# Side-chain swaps in a minibinder against a VanZ-like protein

The target is a VanZ-like domain-containing protein from Pseudoflavonifractor.

Target sequence: MRSRLSVHNLNIRHPKMWLGVCMALGVATLLIWGNSMRTSTQSAQQSGSLLAFLTPWLTALGIHPEGFHTILRKLAHFSEYGLLGVLWTFELWLGPHREKRRGAMERLSLCMLTAFLDETIQLFVPGRSGEIRDVWIDTAGAWTGIVITTCLACIAMKFRNRNKNM

Starting binder sequence: ESEFEMEMKGLEKMRDALIKALEEAEEKAEGEEGEEKVEALKKQLKLVEEFMDMLQFLYDFFNQ

Here is the predicted structure of the unmutated complex.
Amino acid sequence: MRSRLSVHNLNIRHPKMWLGVCMALGVATLLIWGNSMRTSTQSAQQSGSLLAFLTPWLTALGIHPEGFHTILRKLAHFSEYGLLGVLWTFELWLGPHREKRRGAMERLSLCMLTAFLDETIQLFVPGRSGEIRDVWIDTAGAWTGIVITTCLACIAMKFRNRNKNM
Amino acid sequence: ESEFEMEMKGLEKMRDALIKALEEAEEKAEGEEGEEKVEALKKQLKLVEEFMDMLQFLYDFFNQ
Repeated sequence: MRSRLSVHNLNIRHPKMWLGVCMALGVATLLIWGNSMRTSTQSAQQSGSLLAFLTPWLTALGIHPEGFHTILRKLAHFSEYGLLGVLWTFELWLGPHREKRRGAMERLSLCMLTAFLDETIQLFVPGRSGEIRDVWIDTAGAWTGIVITTCLACIAMKFRNRNKNM
Repeated sequence: ESEFEMEMKGLEKMRDALIKALEEAEEKAEGEEGEEKVEALKKQLKLVEEFMDMLQFLYDFFNQ
């Protein structure tokens, strides 16, 4: 009885992969916060270059690129926090707390804290502002990443268990 | 014990420190730079309070 469970538990718990995901979380968080420390001029130059690259394609779609700068930033942040949510979900499933009932919600709250600190940093950057609405957008991104990853993992485990019992 | 409870405790301490800093800055405010410091602290305190409300709301929503 216990020997089968011990081998199965060792297979589920991959310490090297868990450490790798934790390192990826640290790097991603530092990159998010570092990006928010740029001045409004530096950020506008980066977004302006991306917008200039996208302008022929946006114009072909009938979209006015002059109003897109803010939307593009918010979509980029949403996607960054989506990735952060995915990484936190991998951390949960690979780590020692995978059985904890509230583990996903705790990871979401960490993503929320990351976004709050991100907006706090922007209060100190000239020409930028910190707003709670942006924290909500980032939280929605993180929640999306957590939900999608969790659903895919549960579907994969259900399929594997069905084949095992057949 | 939970990460949520630790985050709320930290935010409460930050809010209280900002309230104290704001009171001191308002007492000492002189000129344009003094008023800018007061306004920056007000924005920080508002953001902290809004985030605490957001965090509590989502915690309550998912723990019904």

All structures and effects on binding described here are computed by a prediction model, and none is measured in the laboratory.

## The two ends of the binder's second helix

The first design combines the binder swaps Lys43Arg and Asn63Asp, and computed binding is essentially unchanged. Arginine at 43 only grazes target Leu123, as lysine does. At the far end of helix 2, Asp63 turns a marginal contact with target Arg102 into a salt bridge, and binder Tyr59 comes to rest on target Met105. A charge pair at this edge may earn little because water competes for both partners. The starting sequence remains the parent, the best design so far and the one on which the next is built.

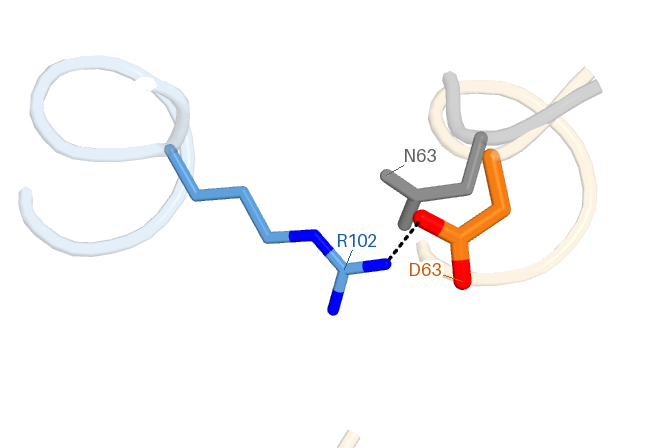
Asn63Asp beside target Arg102, with the old side chain in gray, the new one in orange and target residues in blue. Only one of the repeated predictions is pictured each time, with dashes for its possible hydrogen bonds; the text goes by what most predictions agree on, which may be fewer bonds.

Met14Leu with Asn63Phe also makes no appreciable difference to the prediction. In helix 1, the shorter leucine gives up methionine's contact with target Phe116, while Phe63 lays its ring against target Arg102 and Met105. The two effects may cancel, or both may be minor. Neither swap is kept.

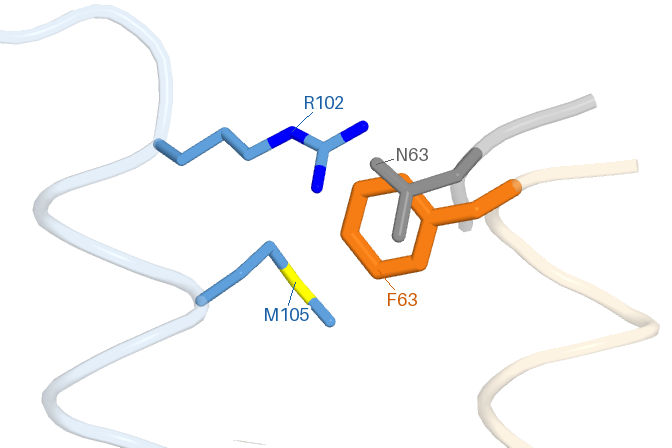
Asn63Phe with target Arg102 and Met105.

Met14Val together with Ala40Leu is favored by the calculation. Val14 also loses touch with target Phe116. Leu40, however, reaches target Leu123 and Phe124, where alanine makes no lasting contact, and binder Lys43 now settles against that same leucine. Covering this hydrophobic patch is the likelier source of the benefit, although the swaps are not separated. Both pass into the new parent.

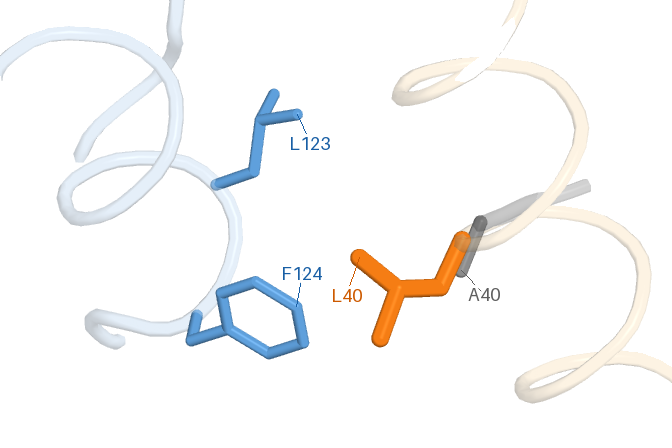
Ala40Leu with target Leu123 and Phe124.

Pairing Leu40Ile with Leu47His gives a large predicted loss. Ile40 comes away from target Leu123 and Phe124. His47 stays among target Phe116, Glu119 and Ile132 and forms a hydrogen bond to Thr120, but it puts a polar ring where leucine supplies a nonpolar surface. Binder Gln44 and Val48 lose their contacts, while binder Leu58 and Tyr59 gain some farther along, which suggests that the helix shifts. The parent is retained.

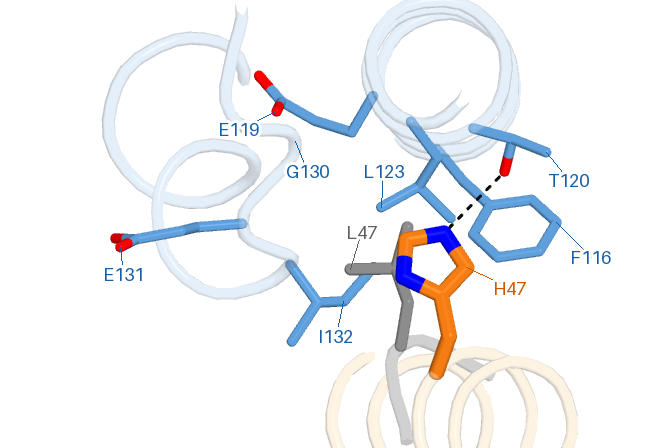
Leu47His with target Phe116, Glu119, Thr120, Leu123 and Ile132 among the surrounding residues.

With Leu40Ile alone, computed binding goes down, though less steeply. Isoleucine holds on to target Phe124 but misses Leu123, perhaps because branching close to the backbone places its bulk differently. The swap is dropped, and the comparison implies that His47 adds to the larger loss of the previous pair.

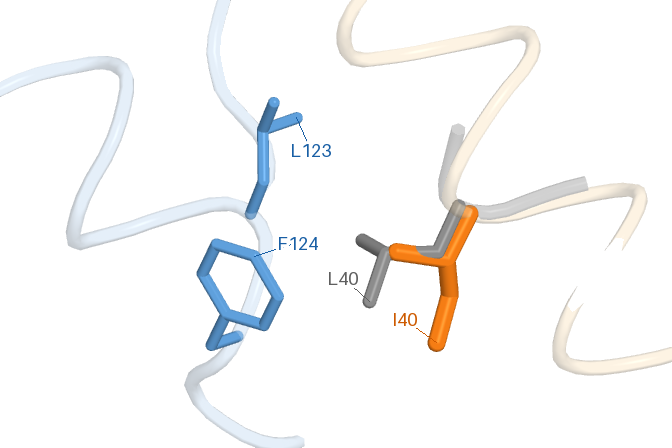
Leu40Ile with target Leu123 and Phe124.

## The first helix and the Trp136 region of the target

Glu3Leu, near the start of helix 1, produces a predicted gain. The original glutamate sits close to target Glu106, bringing like charges together. Leucine removes that pairing, still lies against Glu106 and extends to target Leu110. Elsewhere, binder Leu11 meets target Phe116, and the backbone of binder Phe62 forms a hydrogen bond with target Arg101. Relief of repulsion and added nonpolar contact probably both contribute. This design becomes the parent.

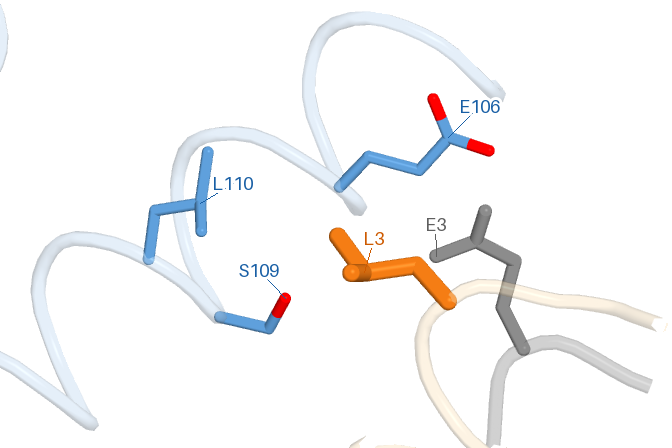
Glu3Leu with target Glu106, Ser109 and Leu110.

The calculation strongly disfavors Glu7Arg combined with Met54Ser. Arg7 preserves the hydrogen bond to target Ser109 and adds contact with Leu110. Met54, in helix 2, spans target Met112, Ile132, Val135, Trp136 and Thr139, whereas the small serine reaches only Trp136, to which it hydrogen bonds. Binder Leu3, Leu11 and Lys43 lose contacts as well. An underfilled hydrophobic site is a plausible cause, but the charge reversal at 7 cannot be excluded. Both swaps are discarded.

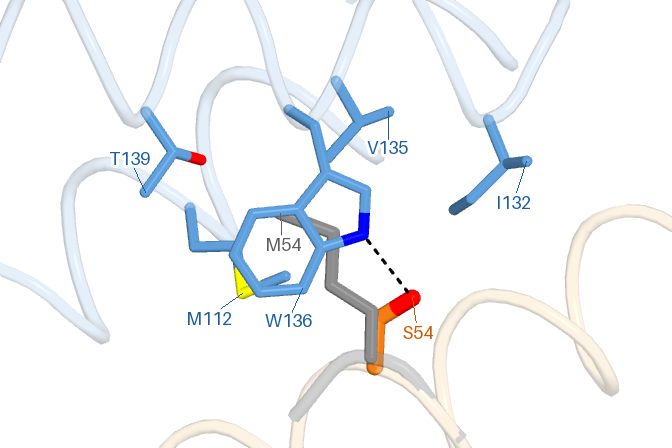
Met54Ser with target Met112, Ile132, Val135, Trp136 and Thr139.

## Along the face of the second helix

Phe62Tyr leaves computed binding about where it is. Tyrosine keeps the backbone hydrogen bond to target Arg101 and the packing against Met105 and Leu108, while contact with Trp143 lapses. The site appears to tolerate a hydroxyl on the ring without rewarding it, and the parent keeps phenylalanine.

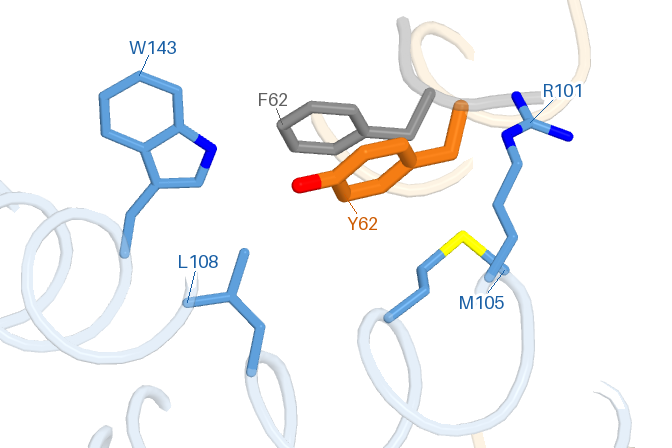
Phe62Tyr with target Arg101, Met105, Leu108 and Trp143.

For Lys43His, computed binding falls sharply. Both side chains lie against target Leu123, and the only contact lost is the distant hydrogen bond between the backbone of binder Phe62 and target Arg101. The contacts do not account for so large an effect. Lysine's flexibility, charge or stronger preference for a helix could matter, and it stays in place.

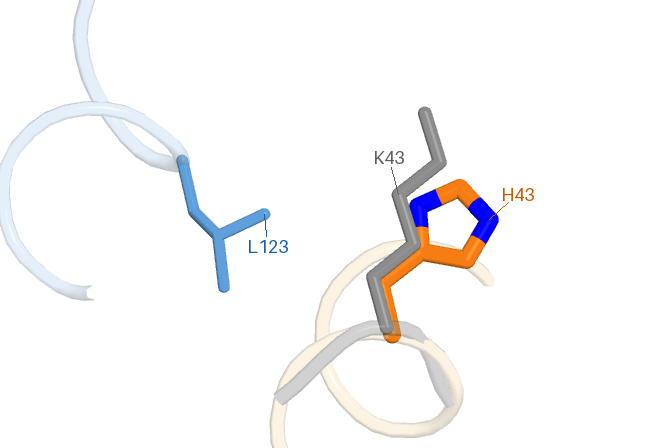
Lys43His with target Leu123.

Computed binding goes up with Leu58Phe. Leucine touches target Met112 and Trp136, and the larger ring retains these while reaching Leu108 and Thr139. A broad aromatic side chain seems well suited to this mostly nonpolar surface, where it can cover more area without burying a charge. Phe58 is carried forward in the new parent.

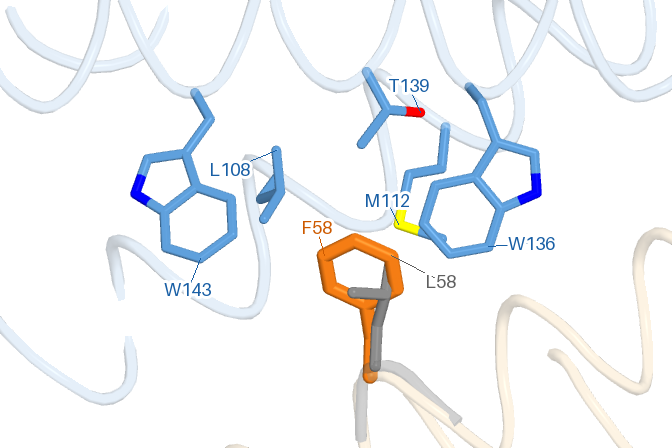
Leu58Phe with target Leu108, Met112, Trp136, Thr139 and Trp143.

Glu50Phe is heavily disfavored by the calculation, which no longer places the binder on the target with confidence. In the parent, Glu50 rests against target Ile132. A hydrophobic neighbor might seem to invite phenylalanine, but the rigid ring may not fit, or the charge may be useful here. Without a reliable structure the cause stays open, and the swap is rejected.

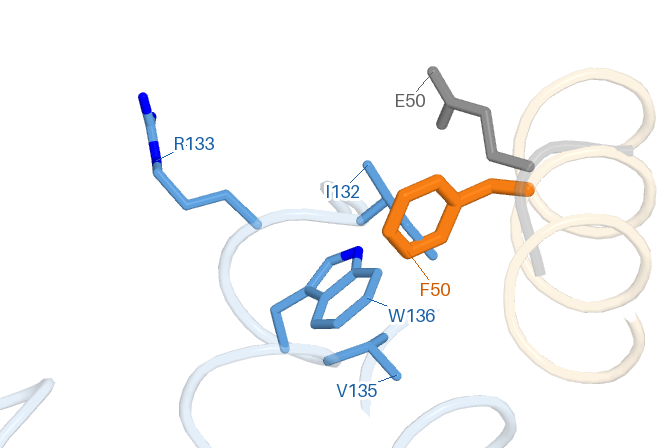
Glu50Phe, overlaid on the parent's pose, with target Ile132, Arg133, Val135 and Trp136.

A large predicted loss follows from Val48Phe with Met54Glu, and the binder's placement is again uncertain. In the parent, Val48 meets target Phe116, and Met54 lies across target Met112, Val135, Trp136 and Thr139. A ring could crowd the first site, and a carboxylate would be costly to bury in the second. Either could be responsible, and neither is adopted.

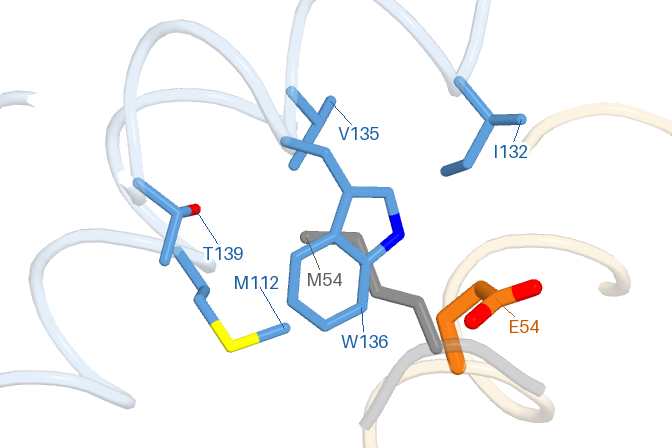
Met54Glu with target Met112, Ile132, Val135, Trp136 and Thr139.

## The edges and center of the interface

The design carrying Leu3Ile and Leu55Gln is disfavored by the calculation. Ile3 remains against target Glu106 but falls short of Leu110. Gln55 still touches target Met112, now offering a polar amide to a nonpolar side chain. Each swap plausibly weakens hydrophobic packing, although their shares are unknown. The parent keeps both leucines.

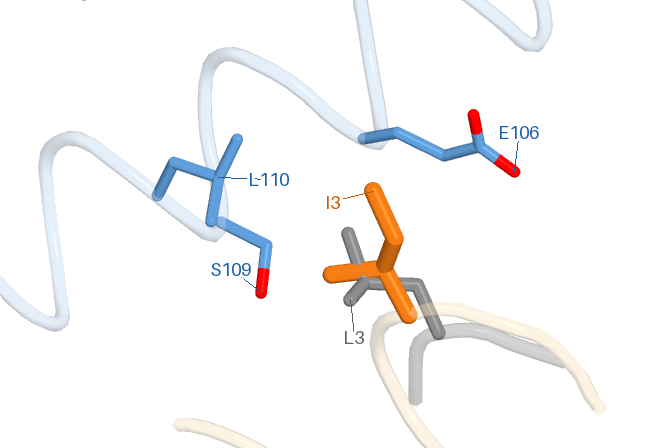
Leu3Ile with target Glu106, Ser109 and Leu110.

Leu40Phe lowers computed binding. The ring contacts target Leu123 and Phe124 just as leucine does, but neighboring binder Gln44 loses its contact with Phe124. Considered alongside the alanine and isoleucine variants, this suggests that the patch selects for shape as well as hydrophobicity. Leu40 stays.

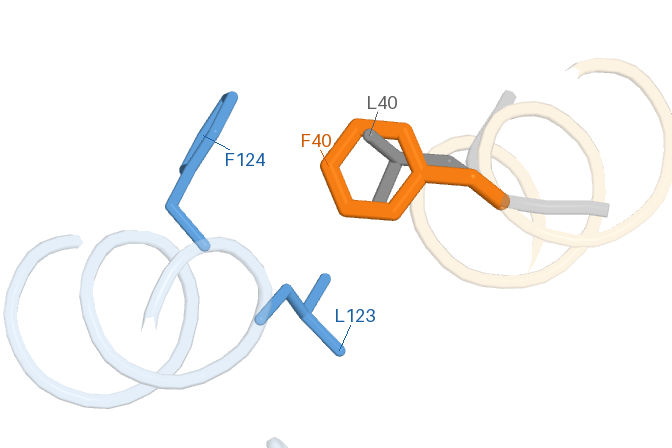
Leu40Phe with target Leu123 and Phe124.

Leu40Lys and Phe62His together bring a predicted loss. Lys40 only brushes target Leu123 and leaves Phe124. His62 retains target Met105 but gives up Leu108 and Trp143. More polar side chains thus reduce hydrophobic coverage at both ends of helix 2, and the effect cannot be assigned to one end. The parent is unchanged.

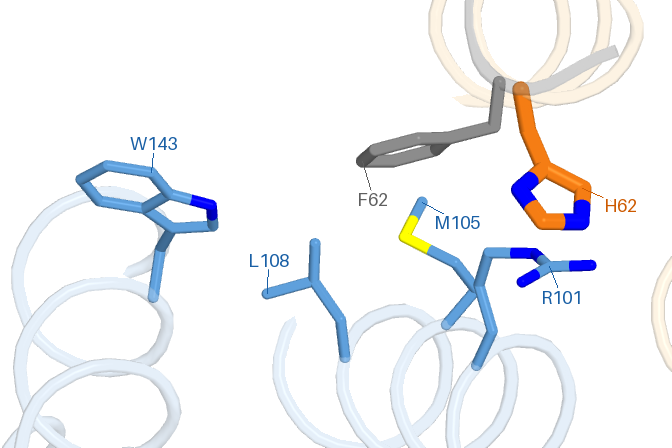
Phe62His with target Arg101, Met105, Leu108 and Trp143.

When Lys43Phe accompanies Met54Leu, computed binding drops steeply and no dependable arrangement of the complex emerges. The parent's Lys43 contact with target Leu123 and its Met54 contacts around target Trp136 therefore have no counterparts to compare. Branched leucine may fit less well than flexible methionine, but the earlier histidine result shows that a ring at 43 can be costly by itself. The pair is set aside.

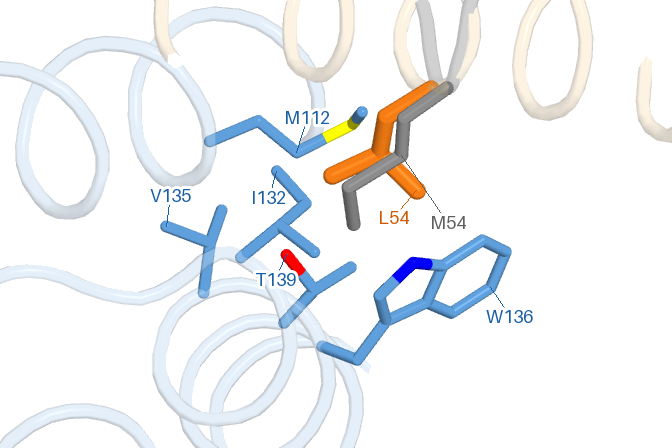
Met54Leu, overlaid on the parent's pose, with target Met112, Ile132, Val135, Trp136 and Thr139.

Phe58Ile has little effect on computed binding. Isoleucine keeps target Met112 and Trp136 and loses Leu108 and Thr139, leaving the same partners that leucine has at this position. Because phenylalanine is favored over leucine yet about level with isoleucine, its extra contacts cannot fully explain the earlier gain. The parent retains Phe58.

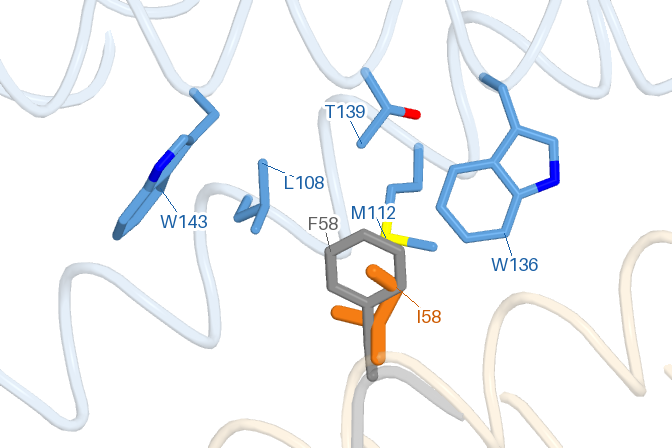
Phe58Ile with target Leu108, Met112, Trp136, Thr139 and Trp143.

Leu47Asn results in a predicted loss. Leucine nestles among target Phe116, Glu119, Thr120, Glu131 and Ile132. The smaller, polar asparagine keeps only Ile132 of these and makes a hydrogen bond to the backbone of target Gly130. Binder Leu11 and Met54 also shed contacts. As with histidine here, a new hydrogen bond apparently does not make up for leucine's nonpolar fit, and the swap is not kept.

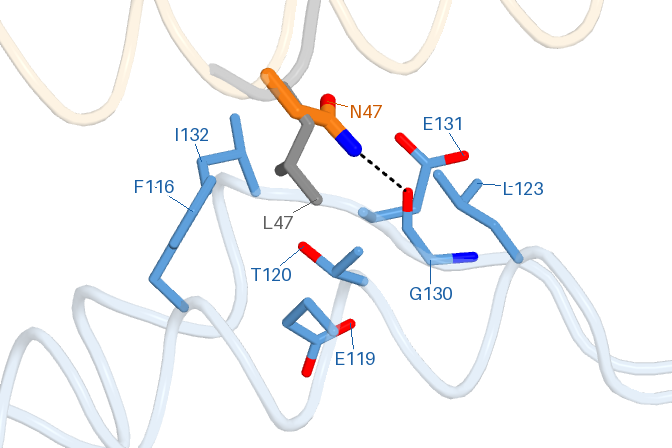
Leu47Asn with target Phe116, Glu119, Thr120, Gly130, Glu131 and Ile132 among the surrounding residues.

## What the target wants from a binder

The best design overall carries Glu3Leu, Met14Val, Ala40Leu and Leu58Phe. The calculation favors it strongly over the starting binder and models its interface with confidence.

Final binder sequence: ESLFEMEMKGLEKVRDALIKALEEAEEKAEGEEGEEKVELLKKQLKLVEEFMDMLQFFYDFFNQ

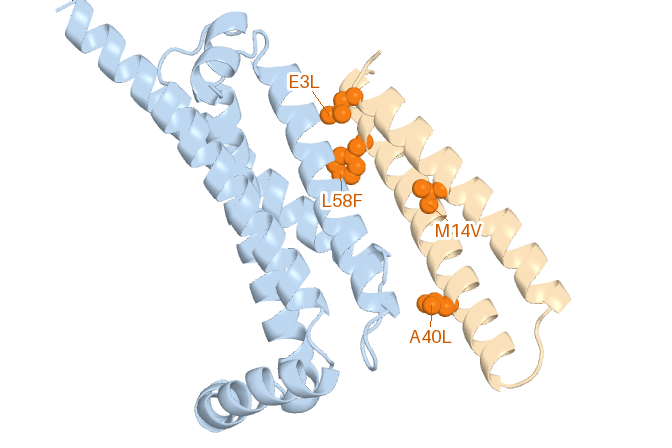
The final complex, with the target in pale blue, the binder in pale orange and side chains that differ from the start as orange spheres.

The predictions favor a largely hydrophobic stripe along binder helix 2, laid against the target's helices. At one end, leucine is the preferred residue tried at 40, facing target Leu123 and Phe124, and at 47, between target Phe116 and Ile132. In the center, binder Phe51, Met54, Leu55, Phe57 and Phe58 cover the surface around target Met112 and Trp136. Phe51 and Phe57 are never varied, and every replacement of Met54 comes with a second swap, so keeping these is prudent rather than individually established. Phenylalanine or isoleucine serves at 58, and phenylalanine or tyrosine at 62, beside target Met105 and Leu108.

On helix 1, the predictions favor leucine over glutamate at 3, next to target Glu106 and Leu110. Binder Glu7 supplies a hydrogen bond to target Ser109, and binder Leu11 rests on target Phe116. Contact from position 14 appears dispensable, and neither a salt bridge nor a ring at 63 shows a net benefit in the pairs tried.

The calculations argue against placing like charges together and against trading well-fitted nonpolar side chains for polar ones, even when a hydrogen bond results. They also caution against adding bulk indiscriminately, since designs with rings at 40, 43, 48 or 50 are all disfavored. They instead support leucine at 40, a long, flexible lysine at 43, a compact valine at 48 and glutamate at 50.